The binder covers a largely helical surface of a bacterial antibiotic biosynthesis monooxygenase, where nonpolar side chains lie among charged ones.

Target sequence: MSLKVLIKRKVPPAMRDEIMNLIKELRSRATVQTGYITGETLQRLDEPDEFLVISSWQNLDDWNKWMNSAIRTEIRQRIEILAGAKESYEVYYHPGPASATLSGFKGWEGG

The starting 80-residue minibinder: GFKLEPKEFKNDREMVFYSLAKLVLYEKEKGGDYKYVIYFYKKLKKYLNEDDKELILDLIKDFLKEKGIKDYEEIIKELK

Backbone model:
């Protein structure tokens, strides 16, 4: 079941270059992870200090391995210190046909 | 789910000072990479006044001493 992961981050102007460099490093490392499909970084129009990363993953297990990896955790913590705020994220999957049932689906960690 | 609660700062100097101090202490506590701290100080010191710089450099010096970096005084001198 492919997923969309939406990650929101505060990016204060004084920290923008440094936080964006860390986000680029996160993306660079994510692109070589099993299950990574694609990603993009967007800036909110009416809140320009808020950034949104949308990434796609082949399945929940692959996302969870990346999400909980030591390297992602280290870079995330540096971003959060510089931003003065924690990241937030939401995970979405494509809705199935009305007759479909997601057997064994459990809530994700970290939301 | 709203999970981010940013710390409010009056200006960029206050924000950069707090964030750099917190970064140095975080890396020191975790036994982390002192090179990240040096890199971010070099990039962000333009927002700091001289008193801020002195305080941050003292924190960095303590970190370098804890890591056993023998040339820590020369490193600090080059950062000034």
């Amino acid at each position: 079941m492919s997923l969309k992961v939406l990650i929101k981050r505060k990016v204060p102007p004084a920290m923008r270059d440094e936080i964006m460099n860390l986000i680029k490093e996160l993306r660079s490392r994510a692109t070589v992870q099993t299950g990574y499909i694609t990603g993009e970084t967007l800036q909110r129009l009416d809140e320009p200090d808020e950034f949104l990363v949308i990434s796609s993953w082949q399945n929940l297990d692959d996302w969870n391995k990346w999400m909980n990896s030591a390297i992602r955790t280290e870079i995330r913590q540096r971003i959060e210190i510089l931003a003065g705020a924690k990241e937030s994220y939401e995970v979405y999957y494509h809705p199935g046909p009305a007759s479909a049932t997601l057997s064994g689906f459990k809530g994700w960690e970290g939301g | 789910g709203f999970k981010l609660e940013p710390k409010e700062f009056k200006n960029d100097r206050e924000m950069v000072f707090y964030s750099l101090a917190k970064l140095v202490l975080y890396e020191k506590e975790k036994g982390g990479d002192y090179k990240y701290v040096i890199y971010f100080y070099k990039k962000l010191k333009k927002y700091l006044n001289e008193d801020d710089k002195e305080l941050i450099l003292d924190l960095i010096k303590d970190f370098l001493k804890e890591k056993g970096i023998k040339d820590y005084e020369e490193i600090i001198k080059e950062l000034k």

The binder's first helix rests against target P12, A14, M15, Q77 and I81 and forms a salt bridge with R78. Its second helix shares part of that patch and also covers target E18 and L22. All structures and outcomes here are computed predictions, and none comes from a laboratory measurement. Each variant carries edits to the best binder so far, called the parent sequence, and is compared with it.

What does P6->Y do in the binder's N-terminal loop?

The modelled interaction stays about the same, so the edit is not kept. Like the proline, the tyrosine only grazes target G84, and its larger ring finds no new partner.

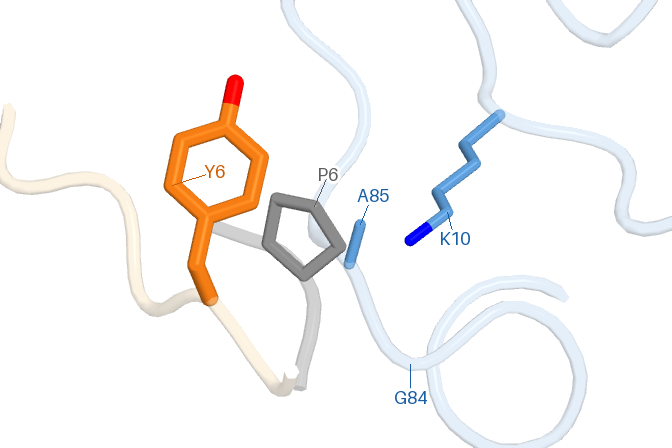
P6->Y, with the old side chain in gray, the new one in orange and target K10, G84 and A85 in blue. These views use one predicted model apiece and draw its polar contacts as dashes; some don't hold up in repeat predictions, and the text doesn't count them.

How does K3->E/E27->T/L44->A fare?

The modelled interaction gets weaker, and the variant cannot be placed reliably on the target. In the parent sequence, E27 pairs with target R78 and L44 lies against target M15 and E18, while K3 has no steady partner. Losing the salt bridge or the leucine's bulk could each matter.

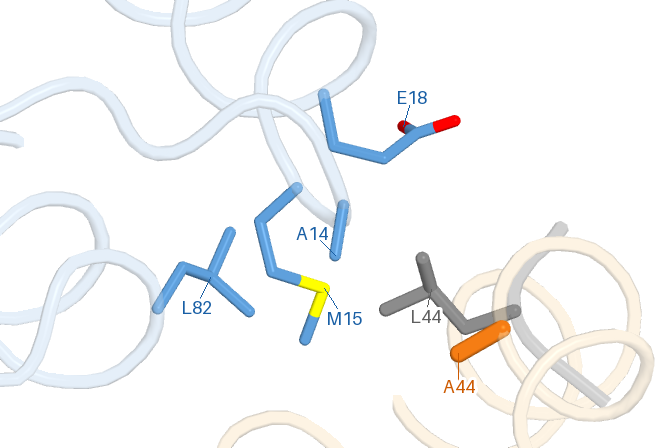
L44->A beside target A14, M15, E18 and L82.

What happens with P6->Y/K7->V/Y36->F?

The modelled interaction gets stronger, and this variant becomes the parent sequence. Y6 now rests on target K10 and A85, and V7 forms a backbone-to-backbone hydrogen bond with target G84. F36 meets target R78 as the tyrosine did. The binder's unedited F2 gains contacts with L6 and K8 on a target strand, including a backbone hydrogen bond to K8. The loop seems to have settled against the target. Since P6->Y alone changes little, the gain appears to need at least one of the other edits.

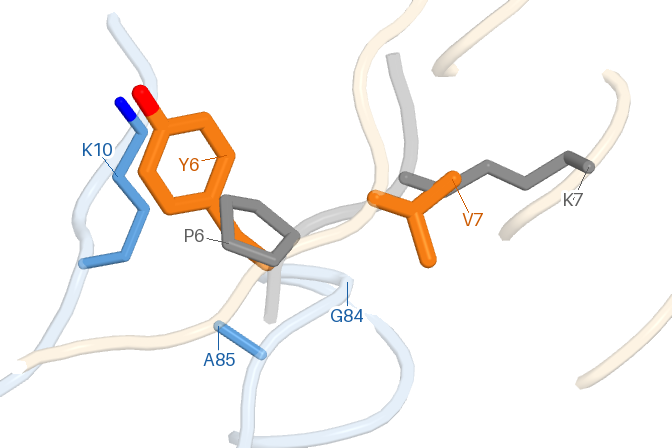
P6->Y and K7->V with target K10, G84 and A85.

What comes of L4->I/Y6->P/F36->I?

This combination weakens the modelled interaction. Binder residue 4 leaves target K8, R9, K10 and E50 for E80, I81, A85 and K86, the proline only brushes target G84, and F2 loses its hold on target L6 and K8. I36 still meets target R78, and binder Y39 gains a hydrogen bond to target E18, so the displaced loop is the likelier cause.

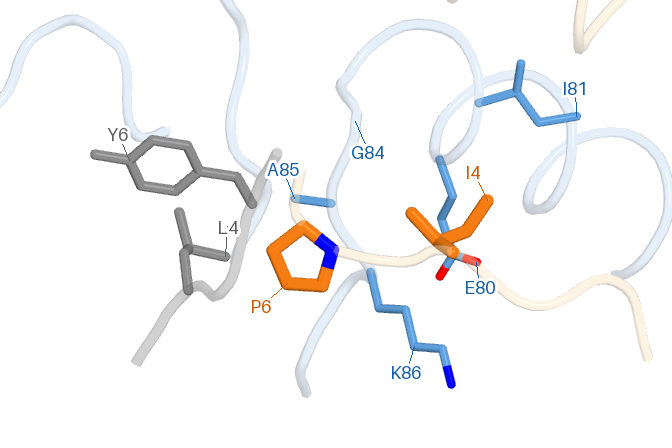
L4->I and Y6->P near target E80, I81, G84, A85 and K86, with the old binder laid onto the new pose.

What does adding a hydroxyl through F2->Y do?

It makes the modelled interaction weaker. F2 nestles among target L6, K8, L52, S88, Y89 and E90, whereas tyrosine keeps only the last three. The backbone hydrogen bonds from binder residue 2 to target K8 and from binder K3 to target S88 also go. The site may lack the room or the polar partner that a hydroxyl needs.

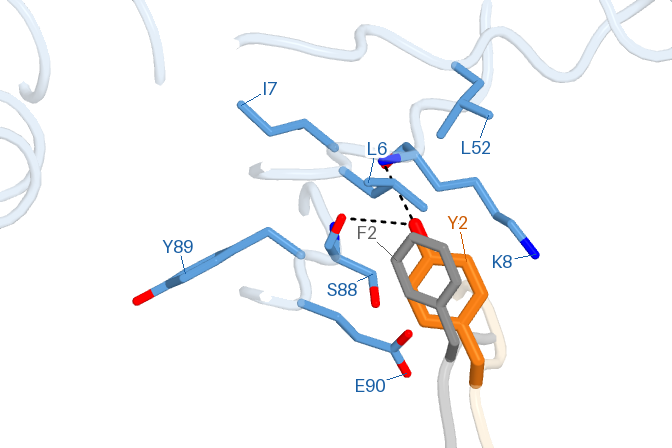
F2->Y among target L6, K8, L52, S88, Y89 and E90.

How does the second helix respond to K43->G/L44->F?

The modelled interaction becomes much weaker, with no dependable pose. In the parent sequence both residues touch target E18, and L44 also touches target M15. Glycine may loosen the helix and phenylalanine may crowd the contact, but their effects cannot be separated here.

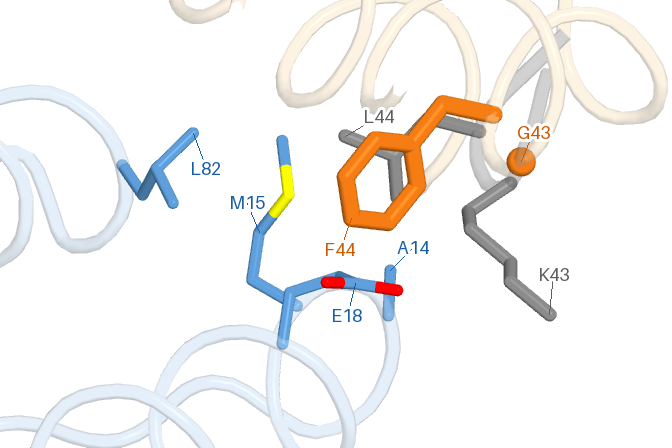
K43->G and L44->F beside target A14, M15, E18 and L82.

What is the effect of L4->D/D12->Y/K43->R?

A much weaker modelled interaction results, and the binder's position becomes uncertain. L4 normally lies across target K8, R9, K10 and E50, with D12 against target A14 and K43 against target E18. Aspartate at position 4 removes nonpolar surface and could repel target E50, though either other edit may contribute.

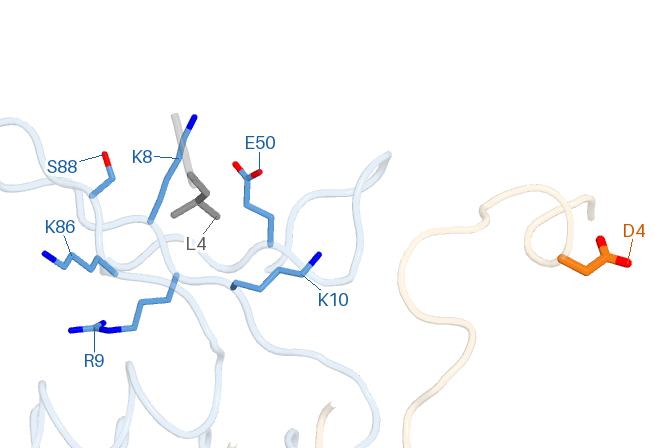
L4->D near target K8, R9, K10 and E50, with the variant laid onto the earlier design's pose.

Where does Y6->P/K67->R lead?

The modelled interaction weakens sharply, leaving no clear placement. K67, in the binder's third helix, has no steady target contact, so suspicion falls on removing Y6 from target K10 and A85. Tyrosine makes little difference alone in the starting design but seems to matter once the loop is engaged.

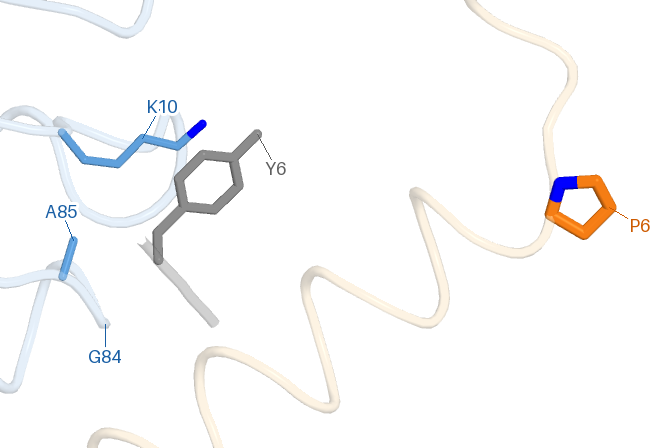
Y6->P near target K10, G84 and A85, with the variant overlaid on the earlier design's pose.

What does S19->V/Y26->S do in the first helix?

The modelled interaction gets weaker. V19 touches target M15, I81 and L82 but cannot make serine's hydrogen bond to the I81 backbone. S26 hardly reaches target I81, where tyrosine covers both Q77 and I81. Binder K30 also comes close to the like-charged target R78, and binder D12 and L44 lose contact with target A14 and E18, respectively. A new hydrogen bond from binder Y39 to target E18 apparently does not compensate.

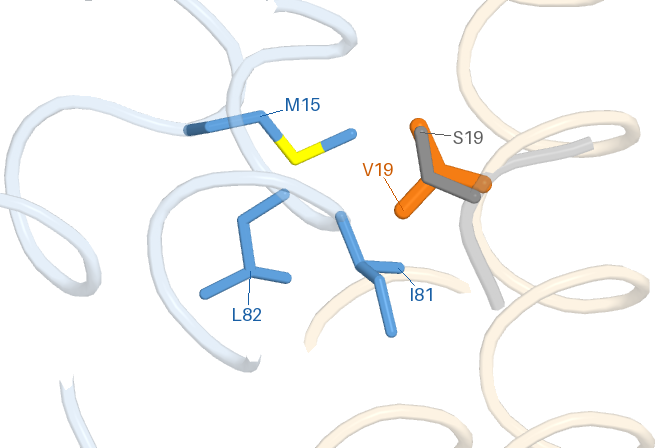
S19->V with target M15, I81 and L82.

And what of Y39->S/K43->N?

The pair strengthens the modelled interaction and is carried into the parent sequence. Y39 only skims target N21, and serine has no steady contact at all. N43 touches target E18 more lightly than the lysine does. These reduced contacts do not explain the gain.

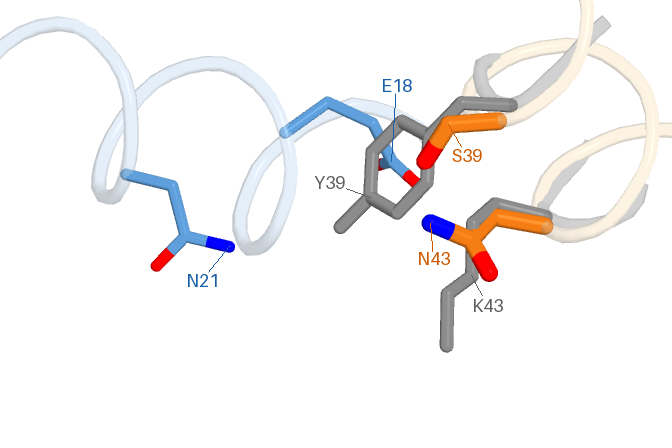
Y39->S and K43->N near target E18 and N21.

How does Y26->I/L44->F compare?

Its modelled interaction is far weaker, with no trustworthy pose. The edits replace the ring lying on target Q77 and I81 and the leucine lying on target M15 and E18. Both variants with F44 fare badly, which suggests a poor fit, although neither tests it alone.

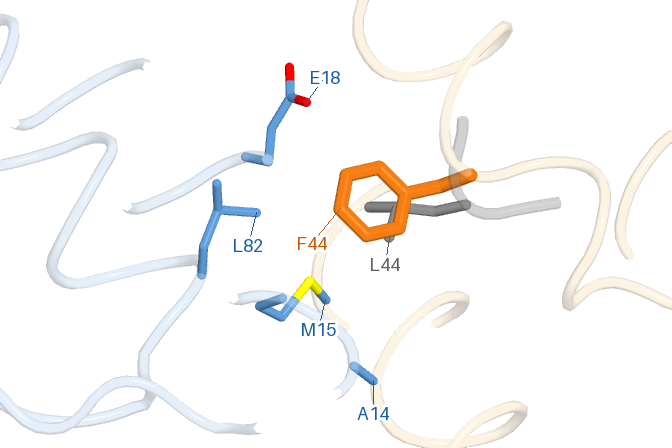
L44->F beside target A14, M15, E18 and L82.

What follows from F2->D/E27->W?

The modelled interaction gets much weaker, and no reliable arrangement emerges. Aspartate puts a charge where F2 meets target L6 and L52, and tryptophan cannot keep the salt bridge to target R78. Either change could account for the result.

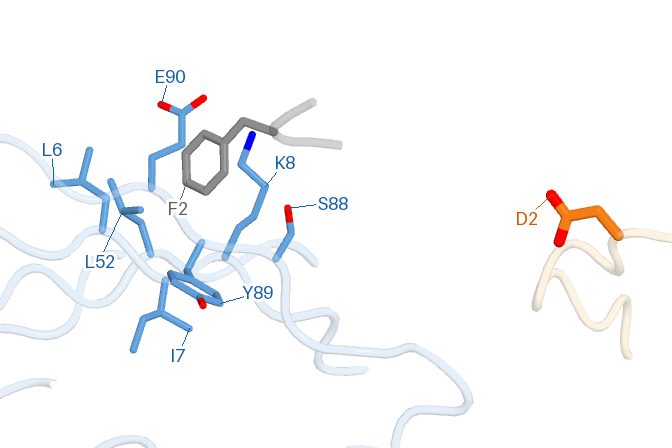
F2->D among target L6, K8, L52, S88, Y89 and E90, with the variant laid onto the earlier design's pose.

What about F2->H on its own?

This single edit leaves the modelled interaction much weaker. Histidine retains only target S88 and Y89, and the backbone hydrogen bonds to target K8 and S88 disappear, although binder E5 gains one with target K86. Taken with the tyrosine result, this suggests that the site favors a nonpolar ring over a polar one.

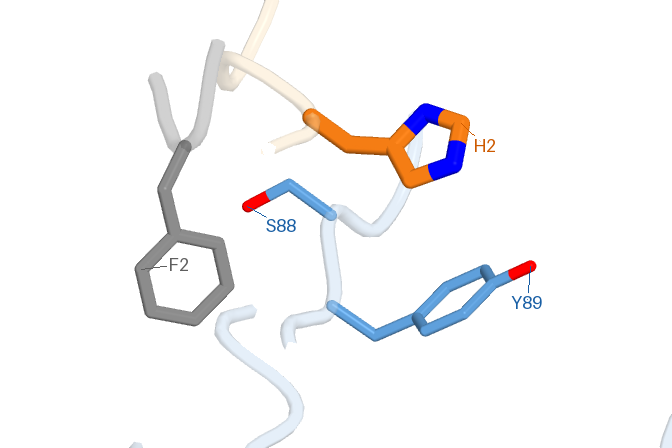
F2->H near target S88 and Y89, with the old binder overlaid on the new pose.

What changes with E5->R/F36->V?

The modelled interaction is essentially unchanged, and the parent sequence stays. With either charge, binder residue 5 only brushes target G84, A85 and K86. Valine keeps the contact with target R78, so position 36 does not seem to need a ring.

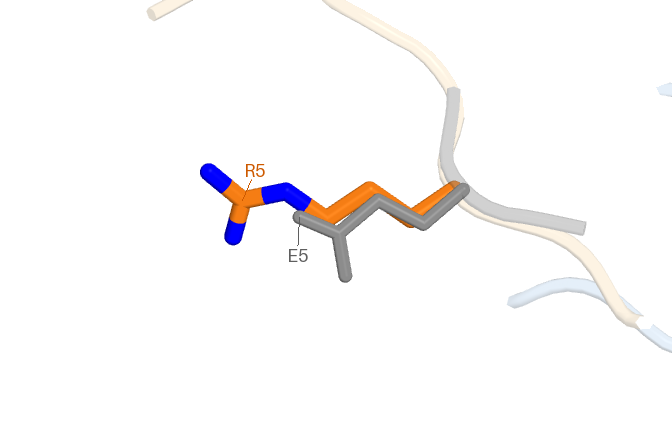
E5->R, with no target residue close enough to be drawn.

How does L4->V turn out?

The modelled interaction weakens. Valine still lies on target K8, R9 and K10 but no longer reaches E50, while binder S19 picks up a contact with target L82. Leucine's extra reach probably helps it span the strands. Isoleucine, which like valine branches close to the backbone, also appears in a variant predicted to be weaker, so shape may matter too.

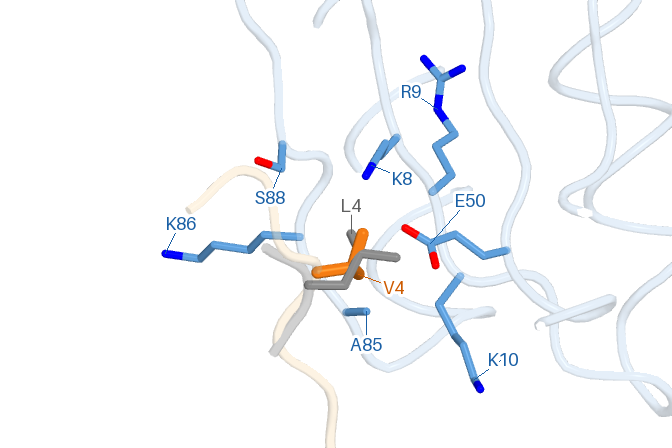
L4->V with target K8, R9, K10 and E50.

What does S19->V/Y26->M bring?

It greatly weakens the modelled interaction, and the pose is unresolved. Valine again removes the hydroxyl that bonds to the backbone of target I81, and flexible methionine replaces the flat ring on target Q77 and I81. Both variants with V19 also edit position 26, so the cause remains open.

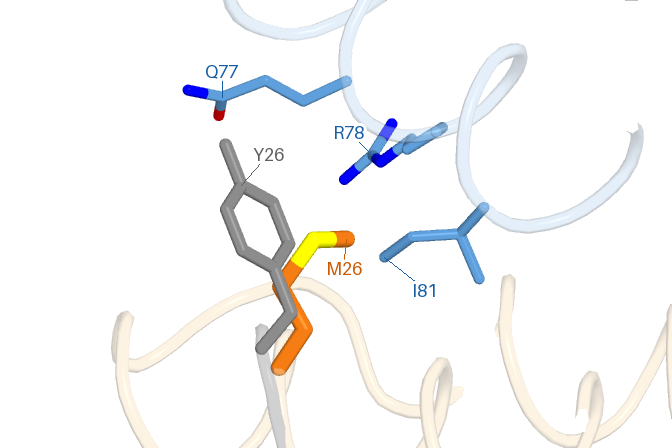
Y26->M beside target Q77, R78 and I81.

What is the result of Y26->K/Y47->L?

The modelled interaction is much weaker. K26 keeps target I81 but loses Q77, while L47 touches target A14 as the tyrosine does. That points tentatively to position 26, though so small a change in contacts hardly explains so large a drop.

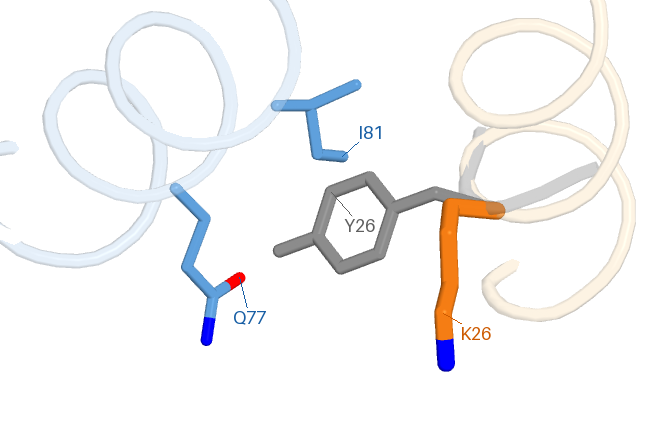
Y26->K with target Q77 and I81.

What does F40->T do in the second helix?

The modelled interaction gets much stronger, and the edit joins the parent sequence. F40 presses against target E18, L22 and L82, whereas threonine only grazes E18 and L82. The contacts alone do not explain this. One possibility is that the bulky ring hinders the seating of the helix and a smaller side chain lets its neighbors settle.

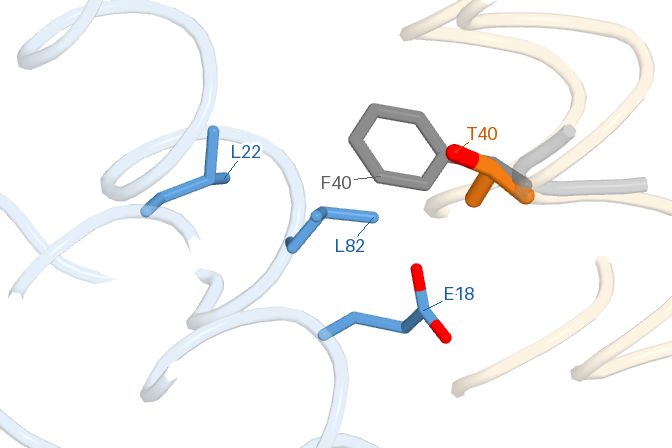
F40->T near target E18, L22 and L82.

How does Y6->P/V7->K/L44->Y fare?

The modelled interaction becomes far weaker, with no dependable placement, so the parent sequence stands. Two edits restore the starting loop, replacing the residues that engage target K10, A85 and G84. The third puts a large ring where leucine meets target M15 and E18. Either region could be responsible.

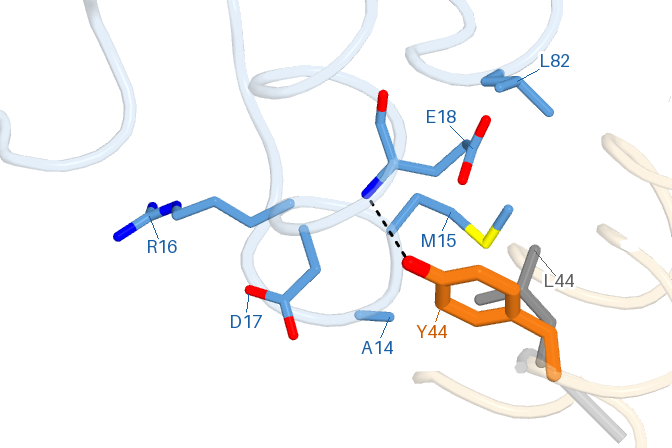
L44->Y beside target A14, M15, E18 and L82.

Which design comes out best overall?

It carries P6->Y/K7->V/Y36->F/Y39->S/F40->T/K43->N. Its modelled interaction is much stronger than that of the starting design, and its interface is predicted with confidence.

Its sequence: GFKLEYVEFKNDREMVFYSLAKLVLYEKEKGGDYKFVISTYKNLKKYLNEDDKELILDLIKDFLKEKGIKDYEEIIKELK

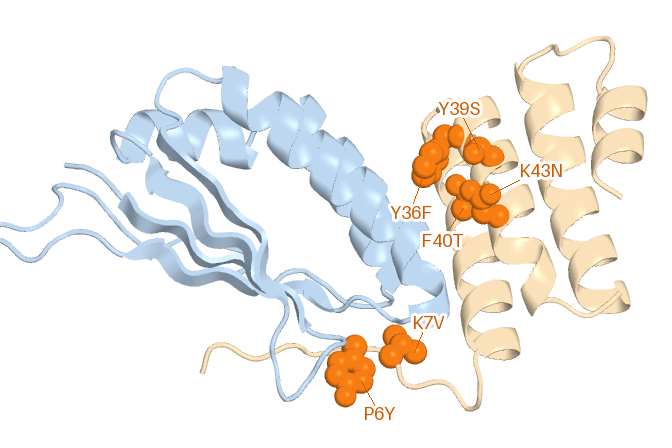
The whole final complex, with the target in pale blue, the binder in pale orange and side chains that differ from the start as orange spheres.

What does this target want from a binder?

The predictions favor an N-terminal loop that lies along the target's strands and adjoining loop. Single edits support phenylalanine at binder position 2, against target L6, K8 and L52, and leucine at position 4, reaching from target K8 to E50. Y6 on target K10 and A85, and V7 with its backbone bond to target G84, are favored as part of a combination.

On the first helix, the predictions favor keeping the hydroxyl of S19 for the backbone of target I81, the ring of Y26 for target Q77 and I81, and the negative charge of E27 for target R78. On the second, they favor L44 against target M15 and E18. All four preferences rest on variants with several edits. The smaller threonine at position 40 is supported directly, and in the final design its neighbors F36 and N43 reach target L22 and hydrogen-bond to target E18, respectively. Binder positions 5 and 36 appear tolerant.

The predictions argue against polar or charged side chains at position 2, a shorter one at 4, a return to proline at 6, phenylalanine at 40 and, less certainly, aromatic rings at 44.